Q: How does a nanobody grip a site where an oily patch is ringed by acidic and basic side chains?

A: It must cover the patch while accommodating the charges. The target here is a bacterial acyl-CoA thioesterase. Every structure and binding outcome is a model's prediction, with no assay behind it.

Q: The target sequence is: MRRRVQYYETDRMGITHHSNYIRWFEEARIDFLREMGWGYDKLEEMGIMIPVTLVECKYKKSTTFADEVEITVEIEKFQGVRLCLNYQIKNDKEEVVCTGRSEHCFLNPQGKVLRLEREYPKFYQDLKKLEKEE

The starting nanobody, numbered sequentially rather than by an antibody scheme, is: DVQLQASGGGSVQAGGSLRLSCVASQNLSRKYRLGWYRQVPGSQRERVALILGKLINYAGSVEGRFTISRDNAKNSIYLQMNNLKPEDSAVYYCRAYYLHEYWGQGTQVTVSS

In silico complex, binder last:
Amino acid sequence: MRRRVQYYETDRMGITHHSNYIRWFEEARIDFLREMGWGYDKLEEMGIMIPVTLVECKYKKSTTFADEVEITVEIEKFQGVRLCLNYQIKNDKEEVVCTGRSEHCFLNPQGKVLRLEREYPKFYQDLKKLEKEE
Amino acid sequence: DVQLQASGGGSVQAGGSLRLSCVASQNLSRKYRLGWYRQVPGSQRERVALILGKLINYAGSVEGRFTISRDNAKNSIYLQMNNLKPEDSAVYYCRAYYLHEYWGQGTQVTVSS
């Protein structure tokens, strides 16, 4: 997913505030799943919620207003009840500016853990097919 | 960088078949999102079919009728379109995306009733 750094995303130092990289991870995650046919709006209509349980972010280079960045997402691991994603952000010079990781669980609207393999087999199989090979 | 050459469009009667081809100028790794999109004038491009790693996904309107495939030895992506309907008429574009987005030039598909 490609985006431009917005003026309101910069801090008093004139660089992107560190919290916005985590928001970019979310944008890229949602875009990734939507392209795979599993947009969050569709998943929520089906009764699937995907809350974040952990996020990790490593900052390597700064970005500033109007910089162009590319956020890539891949499934590190999928164990049915937990989804682990990796993120990488590059600038226009092909330099890595940020890397990250997130963990997610799957809940129904009542907050109960979903059994995706049993209740949503197509979604389960698609996530397994996207899992990074070792 | 990567250039994509789309071909195989044409005119066909409803119920007919066409096969689209897209040749990449270089080998594309499994990290690339490879797909076919279509556009009618005045509308946004819509996803028709996608390959990423082992995942193959289709738009609901074409599922069961269209089949996407790839041939790594030929750096090619294909879209087999069966049981074509007039609403499938569009310009079809191939796409390759990993760090940068690359589009083919498009190929017209016209399905008459």
């Amino acid at each position: 997913m490609r985006r431009r750094v917005q003026y309101y995303e910069t801090d008093r130092m004139g660089i992107t505030h560190h919290s916005n990289y985590i928001r970019w991870f979310e944008e890229a995650r949602i875009d990734f799943l939507r392209e795979m046919g599993w947009g969050y709006d569709k998943l929520e209509e089906m009764g699937i919620m995907i809350p974040v349980t952990l996020v990790e972010c490593k900052y390597k280079k700064s970005t500033t207003f109007a910089d162009e960045v590319e956020i890539t997402v891949e499934i590190e691991k999928f164990q049915g009840v937990r989804l682990c994603l990796n993120y990488q952000i590059k600038n226009d010079k092909e330099e890595v500016v940020c890397t990250g990781r997130s963990e997610h669980c799957f809940l129904n609207p009542q907050g109960k853990v979903l059994r995706l393999e049993r209740e949503y087999p197509k979604f389960y199989q698609d996530l397994k097919k996207l899992e990074k090979e070792e | 960088d990567v250039q994509l050459q789309a071909s195989g469009g044409g005119s066909v009667q409803a119920g007919g078949s066409l096969r689209l081809s897209c040749v990449a100028s270089q080998n594309l790794s499994r990290k690339y999102r490879l797909g076919w999109y279509r556009q009618v004038p005045g509308s946004q491009r819509e996803r028709v079919a996608l390959i990423l790693g082992k995942l193959i996904n289709y738009a609901g309107s074409v599922e069961g009728r269209f089949t996407i495939s790839r041939d790594n030895a030929k750096n090619s992506i294909y879209l087999q379109m069966n049981n074509l309907k007039p609403e499938d008429s569009a310009v079809y574009y191939c796409r390759a995306y990993y760090l940068h987005e690359y589009w083919g030039q498009g190929t017209q598909v016209t399905v008459s009733s």

Where do they meet?

A: The binder's CDR2 covers the target's helical Phe32, Met36 and Leu130, while CDR3 reaches strand residues Met1, Glu70 and Thr72. Mutations below are the binder's, and the residues they touch are the target's. Each mutant is compared with the baseline, the best design so far.

Q: CDR1's Arg30 forms a salt bridge with Glu133, and CDR3's Tyr97 hydrogen-bonds to Glu70 and the Met1 backbone. Does alanine in place of Arg30, with phenylalanine in place of Tyr97, make a poorer binder?

A: Yes, a far poorer one is predicted, with no reliable pose. Losing either the charge or the hydroxyl could be responsible.

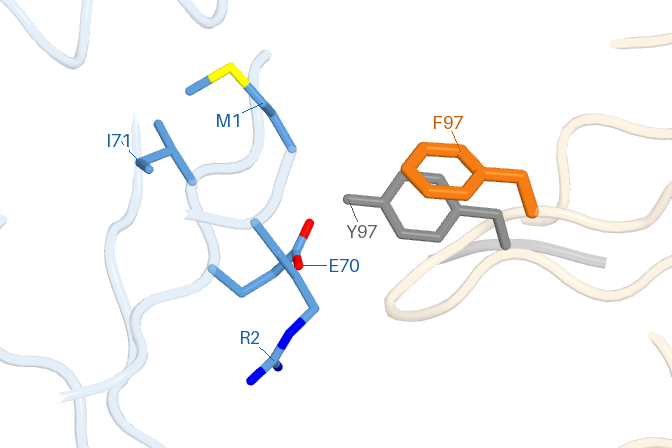
Phenylalanine in place of Tyr97 near target Met1 and Glu70, with the old side chain gray, the new orange and target residues blue. Throughout, dashed lines are the polar contacts of just the one model drawn; a bond that most other predictions lack is treated as absent in the text.

Q: In CDR3, Leu99 rests on Lys90 and His100 hydrogen-bonds to Glu94. What happens with glycine in place of Leu99 and arginine in place of His100?

A: Predicted binding increases, and this becomes the baseline. Gly99 makes a backbone hydrogen bond with Met1, while Arg100 lies against Glu70 and, despite their like charges, Arg2. Glycine may let the loop settle closer, though neither mutation is isolated.

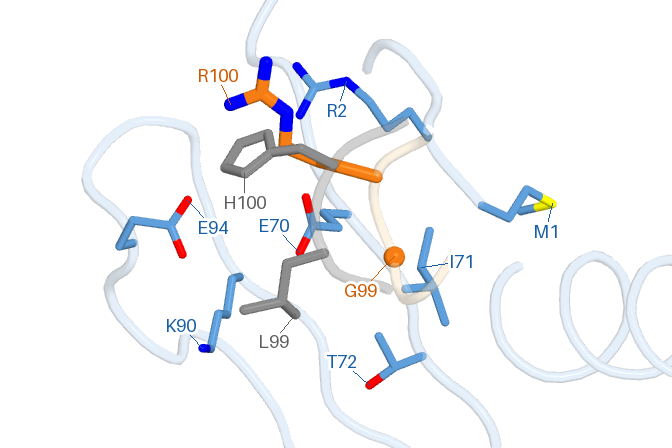
Glycine in place of Leu99 and arginine in place of His100, near target Met1, Arg2 and Glu70.

Q: CDR2's Asn57 hydrogen-bonds to the Met36 backbone, and Arg100 touches Arg2 and Glu70. How would you classify leucine in place of Asn57 with isoleucine in place of Arg100?

A: Strongly affinity-reducing in the prediction, leaving no dependable pose. Both positions lose polar groups, and their effects cannot be separated.

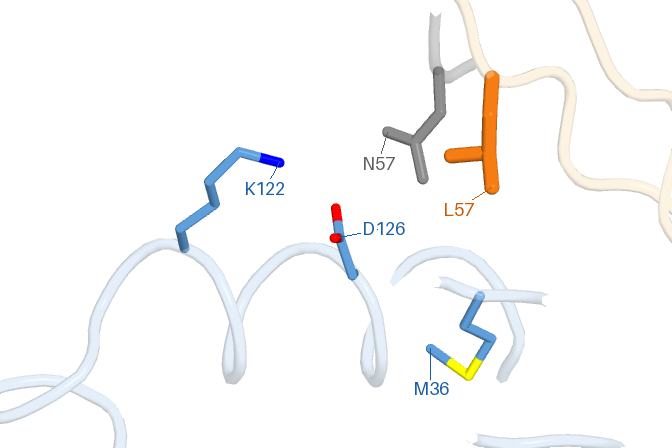
Leucine in place of Asn57, near target Met36 and Asp126.

Q: CDR2's Leu55 nestles among Met36, Asp126, Lys129 and Leu130. How does asparagine in place of Leu55 affect the bound state?

A: The modelled complex is greatly destabilised, with no convincing pose. An amide is probably too polar to sit against methionine and leucine.

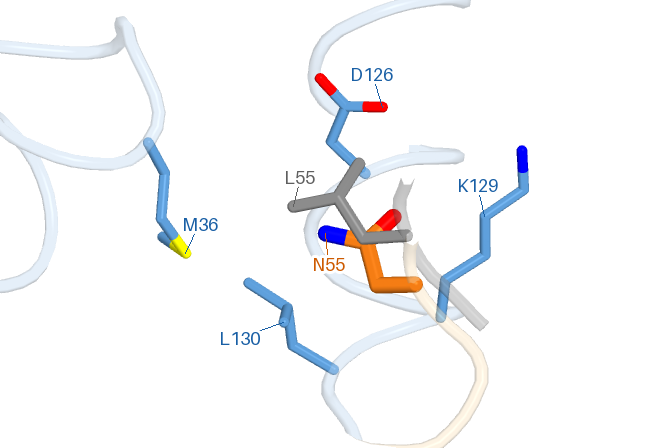
Asparagine in place of Leu55, among target Met36, Asp126, Lys129 and Leu130.

Q: Asn57 and Gly99 bond to the backbones of Met36 and Met1, respectively. Is binding poorer with valine in place of Asn57 and leucine in place of Gly99?

A: Yes, it is predicted to be poorer, and the pose is uncertain. Valine lacks the bonding amide, and leucine may crowd the loop.

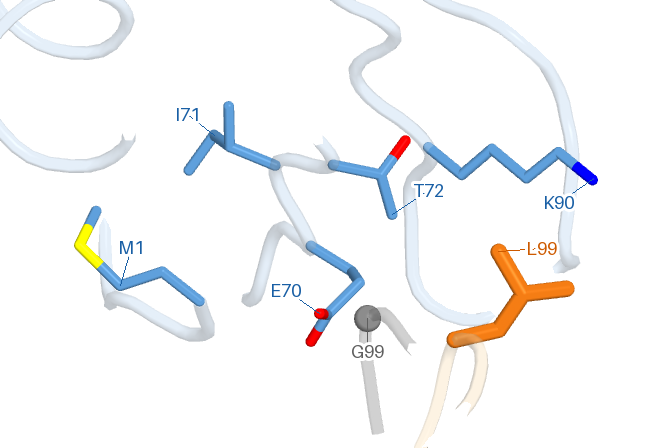
Leucine in place of Gly99, near target Met1, Thr72 and Lys90.

Q: CDR2's Leu50 grazes Glu35, while Tyr97 touches Glu35 and bonds to Met1. What follows from asparagine in place of Leu50 and histidine in place of Tyr97?

A: Predicted binding drops sharply. No trustworthy pose emerges, so contacts cannot explain why.

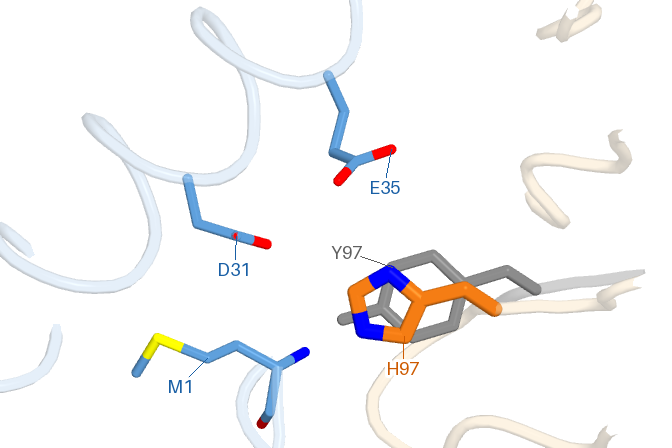
Histidine in place of Tyr97, near target Met1, Asp31 and Glu35.

Q: Tyr97 still meets Met1 and Glu35, and Arg100 meets Arg2 and Glu70. How do you class arginine in place of Tyr97 with glutamine in place of Arg100?

A: Affinity-reducing, as modelled. Arg97 forms salt bridges with Asp31 and Glu35, and Gln100 touches Arg2 and makes a backbone hydrogen bond with Glu70. These apparently fail to repay what is lost, including tyrosine's bond to Met1.

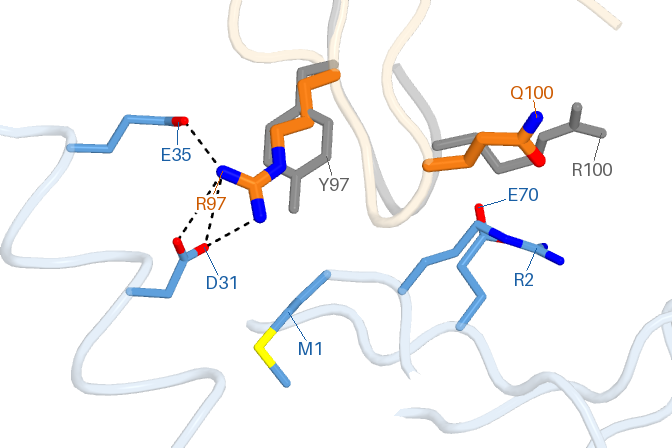
Arginine in place of Tyr97 and glutamine in place of Arg100, near target Arg2, Asp31, Glu35 and Glu70.

Q: CDR2's Gly53 has no lasting target contact. What does arginine in place of Gly53 do to the bound state?

A: It is greatly stabilised in the prediction, giving a new baseline. Arg53 forms a salt bridge with Glu74 and lies along Leu130 and Lys132. Its long chain likely fills unused space while bringing a positive tip to the acid.

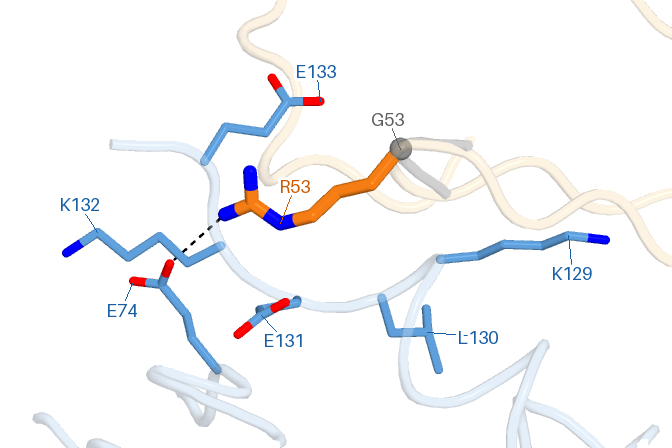
Arginine in place of Gly53, near target Glu74, Leu130 and Lys132.

Q: Arg53 pairs with Glu74, and Gly99 now only skims Met1 and the strand around Thr72. Does tyrosine in place of Arg53, with serine in place of Gly99, bind more poorly?

A: Yes, by prediction. Tyr53 touches Leu130, Lys132 and Glu133, and Ser99 makes little contact. The missing salt bridge is a plausible cause, though serine may contribute.

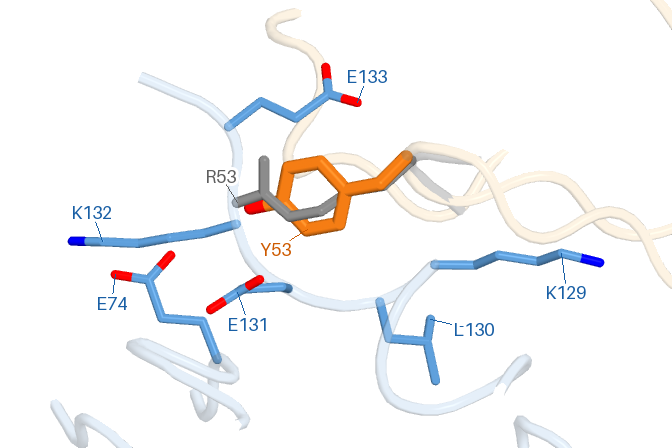
Tyrosine in place of Arg53, near target Glu74, Leu130, Lys132 and Glu133.

Q: Leu50 now rests on Met36, with Gly99 still skimming the strands. What happens with methionine in place of Leu50 and leucine in place of Gly99?

A: Computed binding decreases. Met50 keeps the Met36 contact and Leu99 returns to Lys90. Bulk at 99 may shift the loop, but methionine's share is unknown.

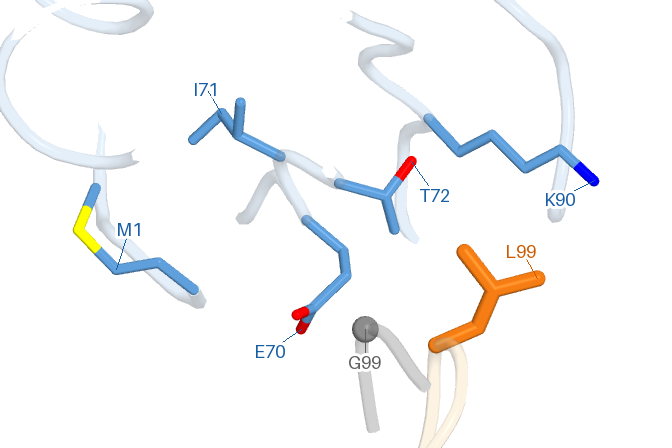
Leucine in place of Gly99, near target Glu70, Thr72 and Lys90.

Q: CDR2's Lys54 touches Lys129, their backbones hydrogen-bonded, and Gly99 has only glancing contacts. How would you classify aspartate in place of Lys54 with arginine in place of Gly99?

A: Predicted to be affinity-reducing. Asp54 keeps both Lys129 contacts, while Arg99 meets Thr72 and Lys90, where like charges may repel. The binder's framework Arg47 also lets go of Glu35.

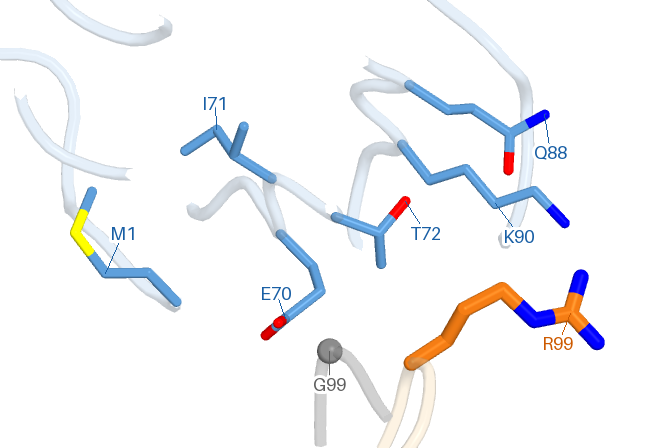
Arginine in place of Gly99, near target Thr72 and Lys90.

Q: CDR2's Leu52 covers Phe32, Met36 and Leu130, and Asn57 bonds to the Met36 backbone. How does the complex respond to histidine in place of Leu52 and leucine in place of Asn57?

A: The modelled bound state is stabilised, and both mutations join the baseline. His52 covers the same residues, Leu57 leans on Met36, and Gly99 regains its Met1 bond. Added nonpolar contact may help. Leu57 fared badly alongside Ile100, so its earlier partner or surroundings probably mattered.

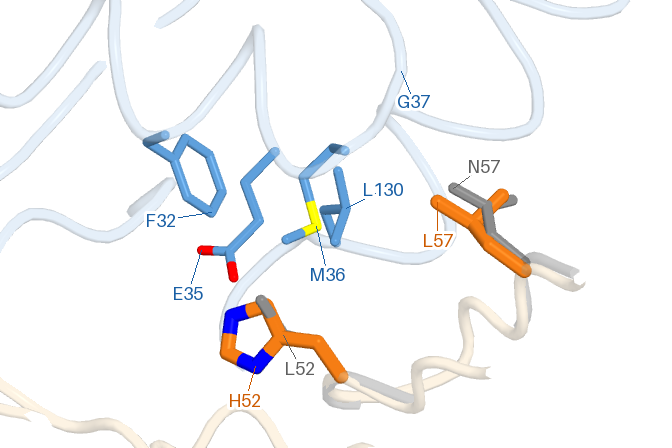
Histidine in place of Leu52 and leucine in place of Asn57, near target Phe32, Met36 and Leu130.

Q: CDR1's Arg33 lies on Phe32 and Met36 and forms a salt bridge with Glu35. Does glutamate in place of Arg33 make a poorer binder?

A: Yes, a poorer one is expected. Glu33 still touches Met36 but loses Phe32 and sits near Glu35, likely turning attraction into repulsion.

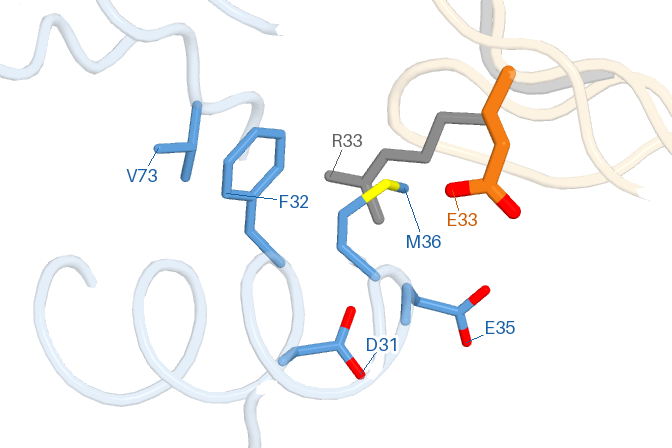
Glutamate in place of Arg33, near target Phe32, Glu35 and Met36.

Q: Gly99 bonds to the Met1 backbone. What happens with lysine in place of Gly99?

A: Predicted binding falls. Lys99 touches Thr72 and hydrogen-bonds to Gln88, but approaches positive Lys90 and loses the Met1 bond. Since uncharged replacements also appeared in weaker mutants, having any side chain here may be the difficulty.

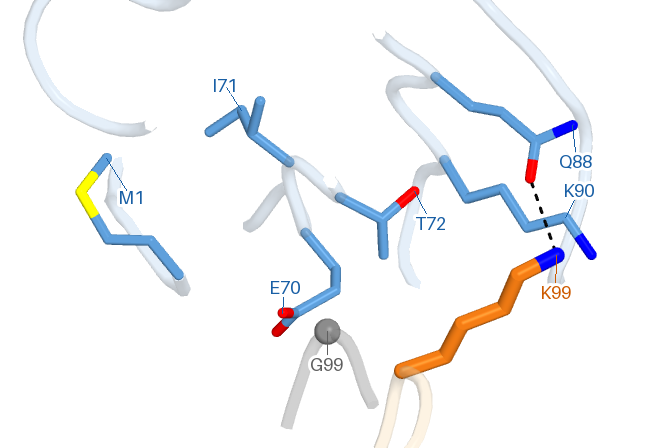
Lysine in place of Gly99, near target Met1, Thr72, Gln88 and Lys90.

Q: Arg30 pairs with Glu133, and Leu55 sits among Met36, Asp126, Lys129 and Leu130. How do you class glycine in place of Arg30 with phenylalanine in place of Leu55?

A: Strongly affinity-reducing, as computed. Gly30 loses contact, Phe55 keeps leucine's neighbours, and the binder's Leu57 leaves Met36. The lost salt bridge, the bulkier ring or both could be responsible.

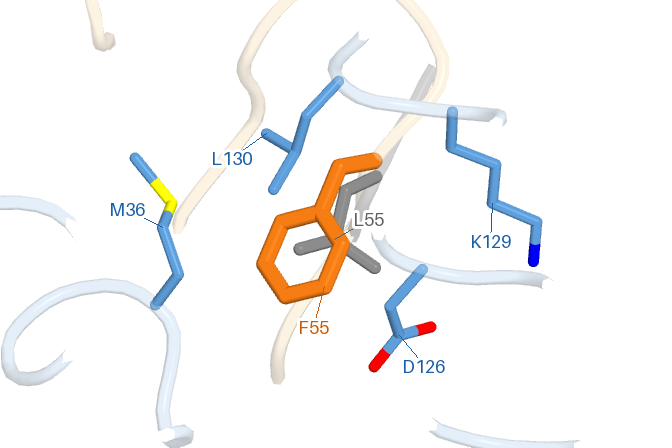
Phenylalanine in place of Leu55, among target Met36, Asp126, Lys129 and Leu130.

Q: Arg33 meets Phe32, Glu35 and Met36, and Leu55 spans Met36 and Leu130. What does lysine in place of Arg33, with asparagine in place of Leu55, do to the bound state?

A: It is predicted to be greatly destabilised, without a credible pose. Asn55 did this alone earlier, so little can be inferred about lysine.

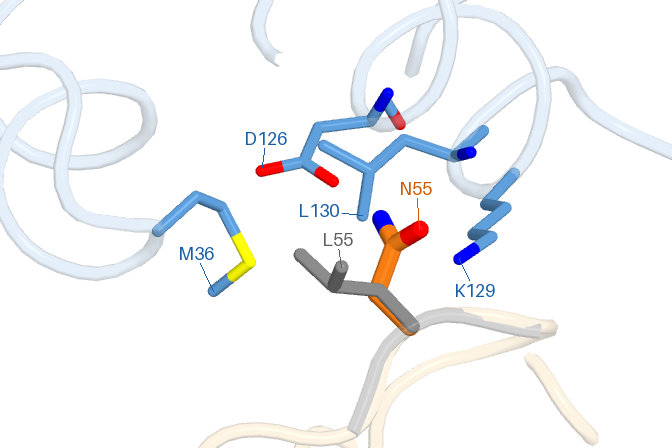
Asparagine in place of Leu55, laid onto the earlier design's pose near target Met36 and Leu130.

Q: Leu50 touches Glu35 and Met36, and Tyr97 bonds to Met1. Is binding poorer with aspartate in place of Leu50 and tryptophan in place of Tyr97?

A: Yes, far poorer in the prediction. Asp50 loses contact, and Trp97 trades the Met1 bond for Phe32, Glu35 and Met36, while the binder's Arg33 and His52 leave Phe32. The large ring may displace them, and aspartate probably suits the nearby Glu35 poorly.

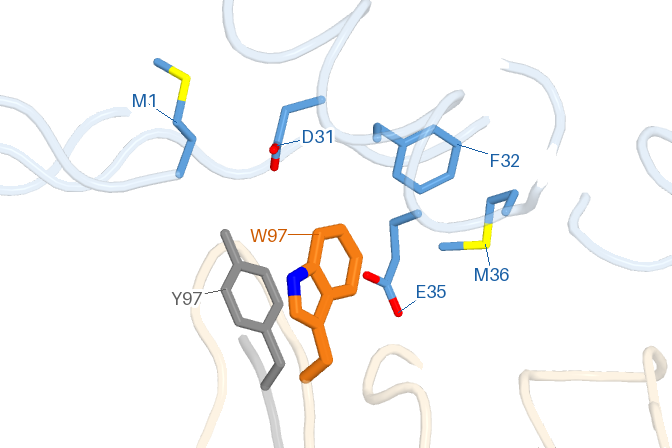
Tryptophan in place of Tyr97, near target Met1, Phe32, Glu35 and Met36.

Q: Which design comes out best?

A: The one carrying His52, Arg53, Leu57, Gly99 and Arg100. It is predicted to bind far better than the start, with a confidently modelled interface.

Its sequence is: DVQLQASGGGSVQAGGSLRLSCVASQNLSRKYRLGWYRQVPGSQRERVALIHRKLILYAGSVEGRFTISRDNAKNSIYLQMNNLKPEDSAVYYCRAYYGREYWGQGTQVTVSS

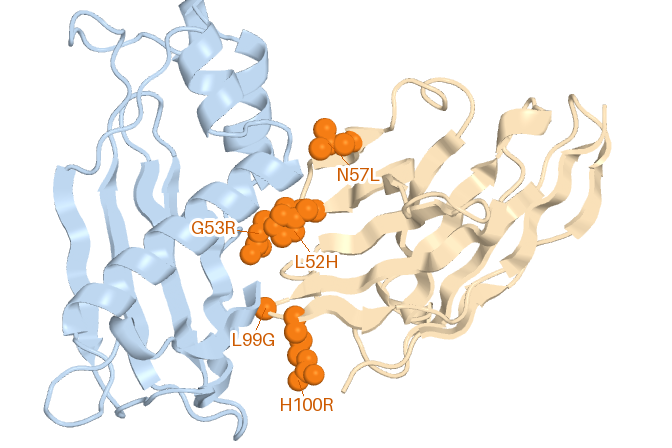
The final complex, with the target pale blue, the binder pale orange and side chains that differ from the start as orange spheres.

Q: What does this target want from a binder?

A: The predictions favor covering the target's Phe32, Met36 and Leu130 with binder Leu55, supported by Leu50, His52 and Leu57. They favor binder arginines facing target acids: 53 at Glu74, 33 at Glu35 and, less certainly, 30 at Glu133. Along the target's strands, they favor binder Tyr97 and Gly99 bonding to the Met1 backbone, with Arg100 beside Glu70.

They disfavor asparagine at binder position 55, glutamate at 33 and lysine, or probably any side chain, at 99. The preferences at 30, 50, 52, 57, 97 and 100 are more tentative because they rest on paired mutations.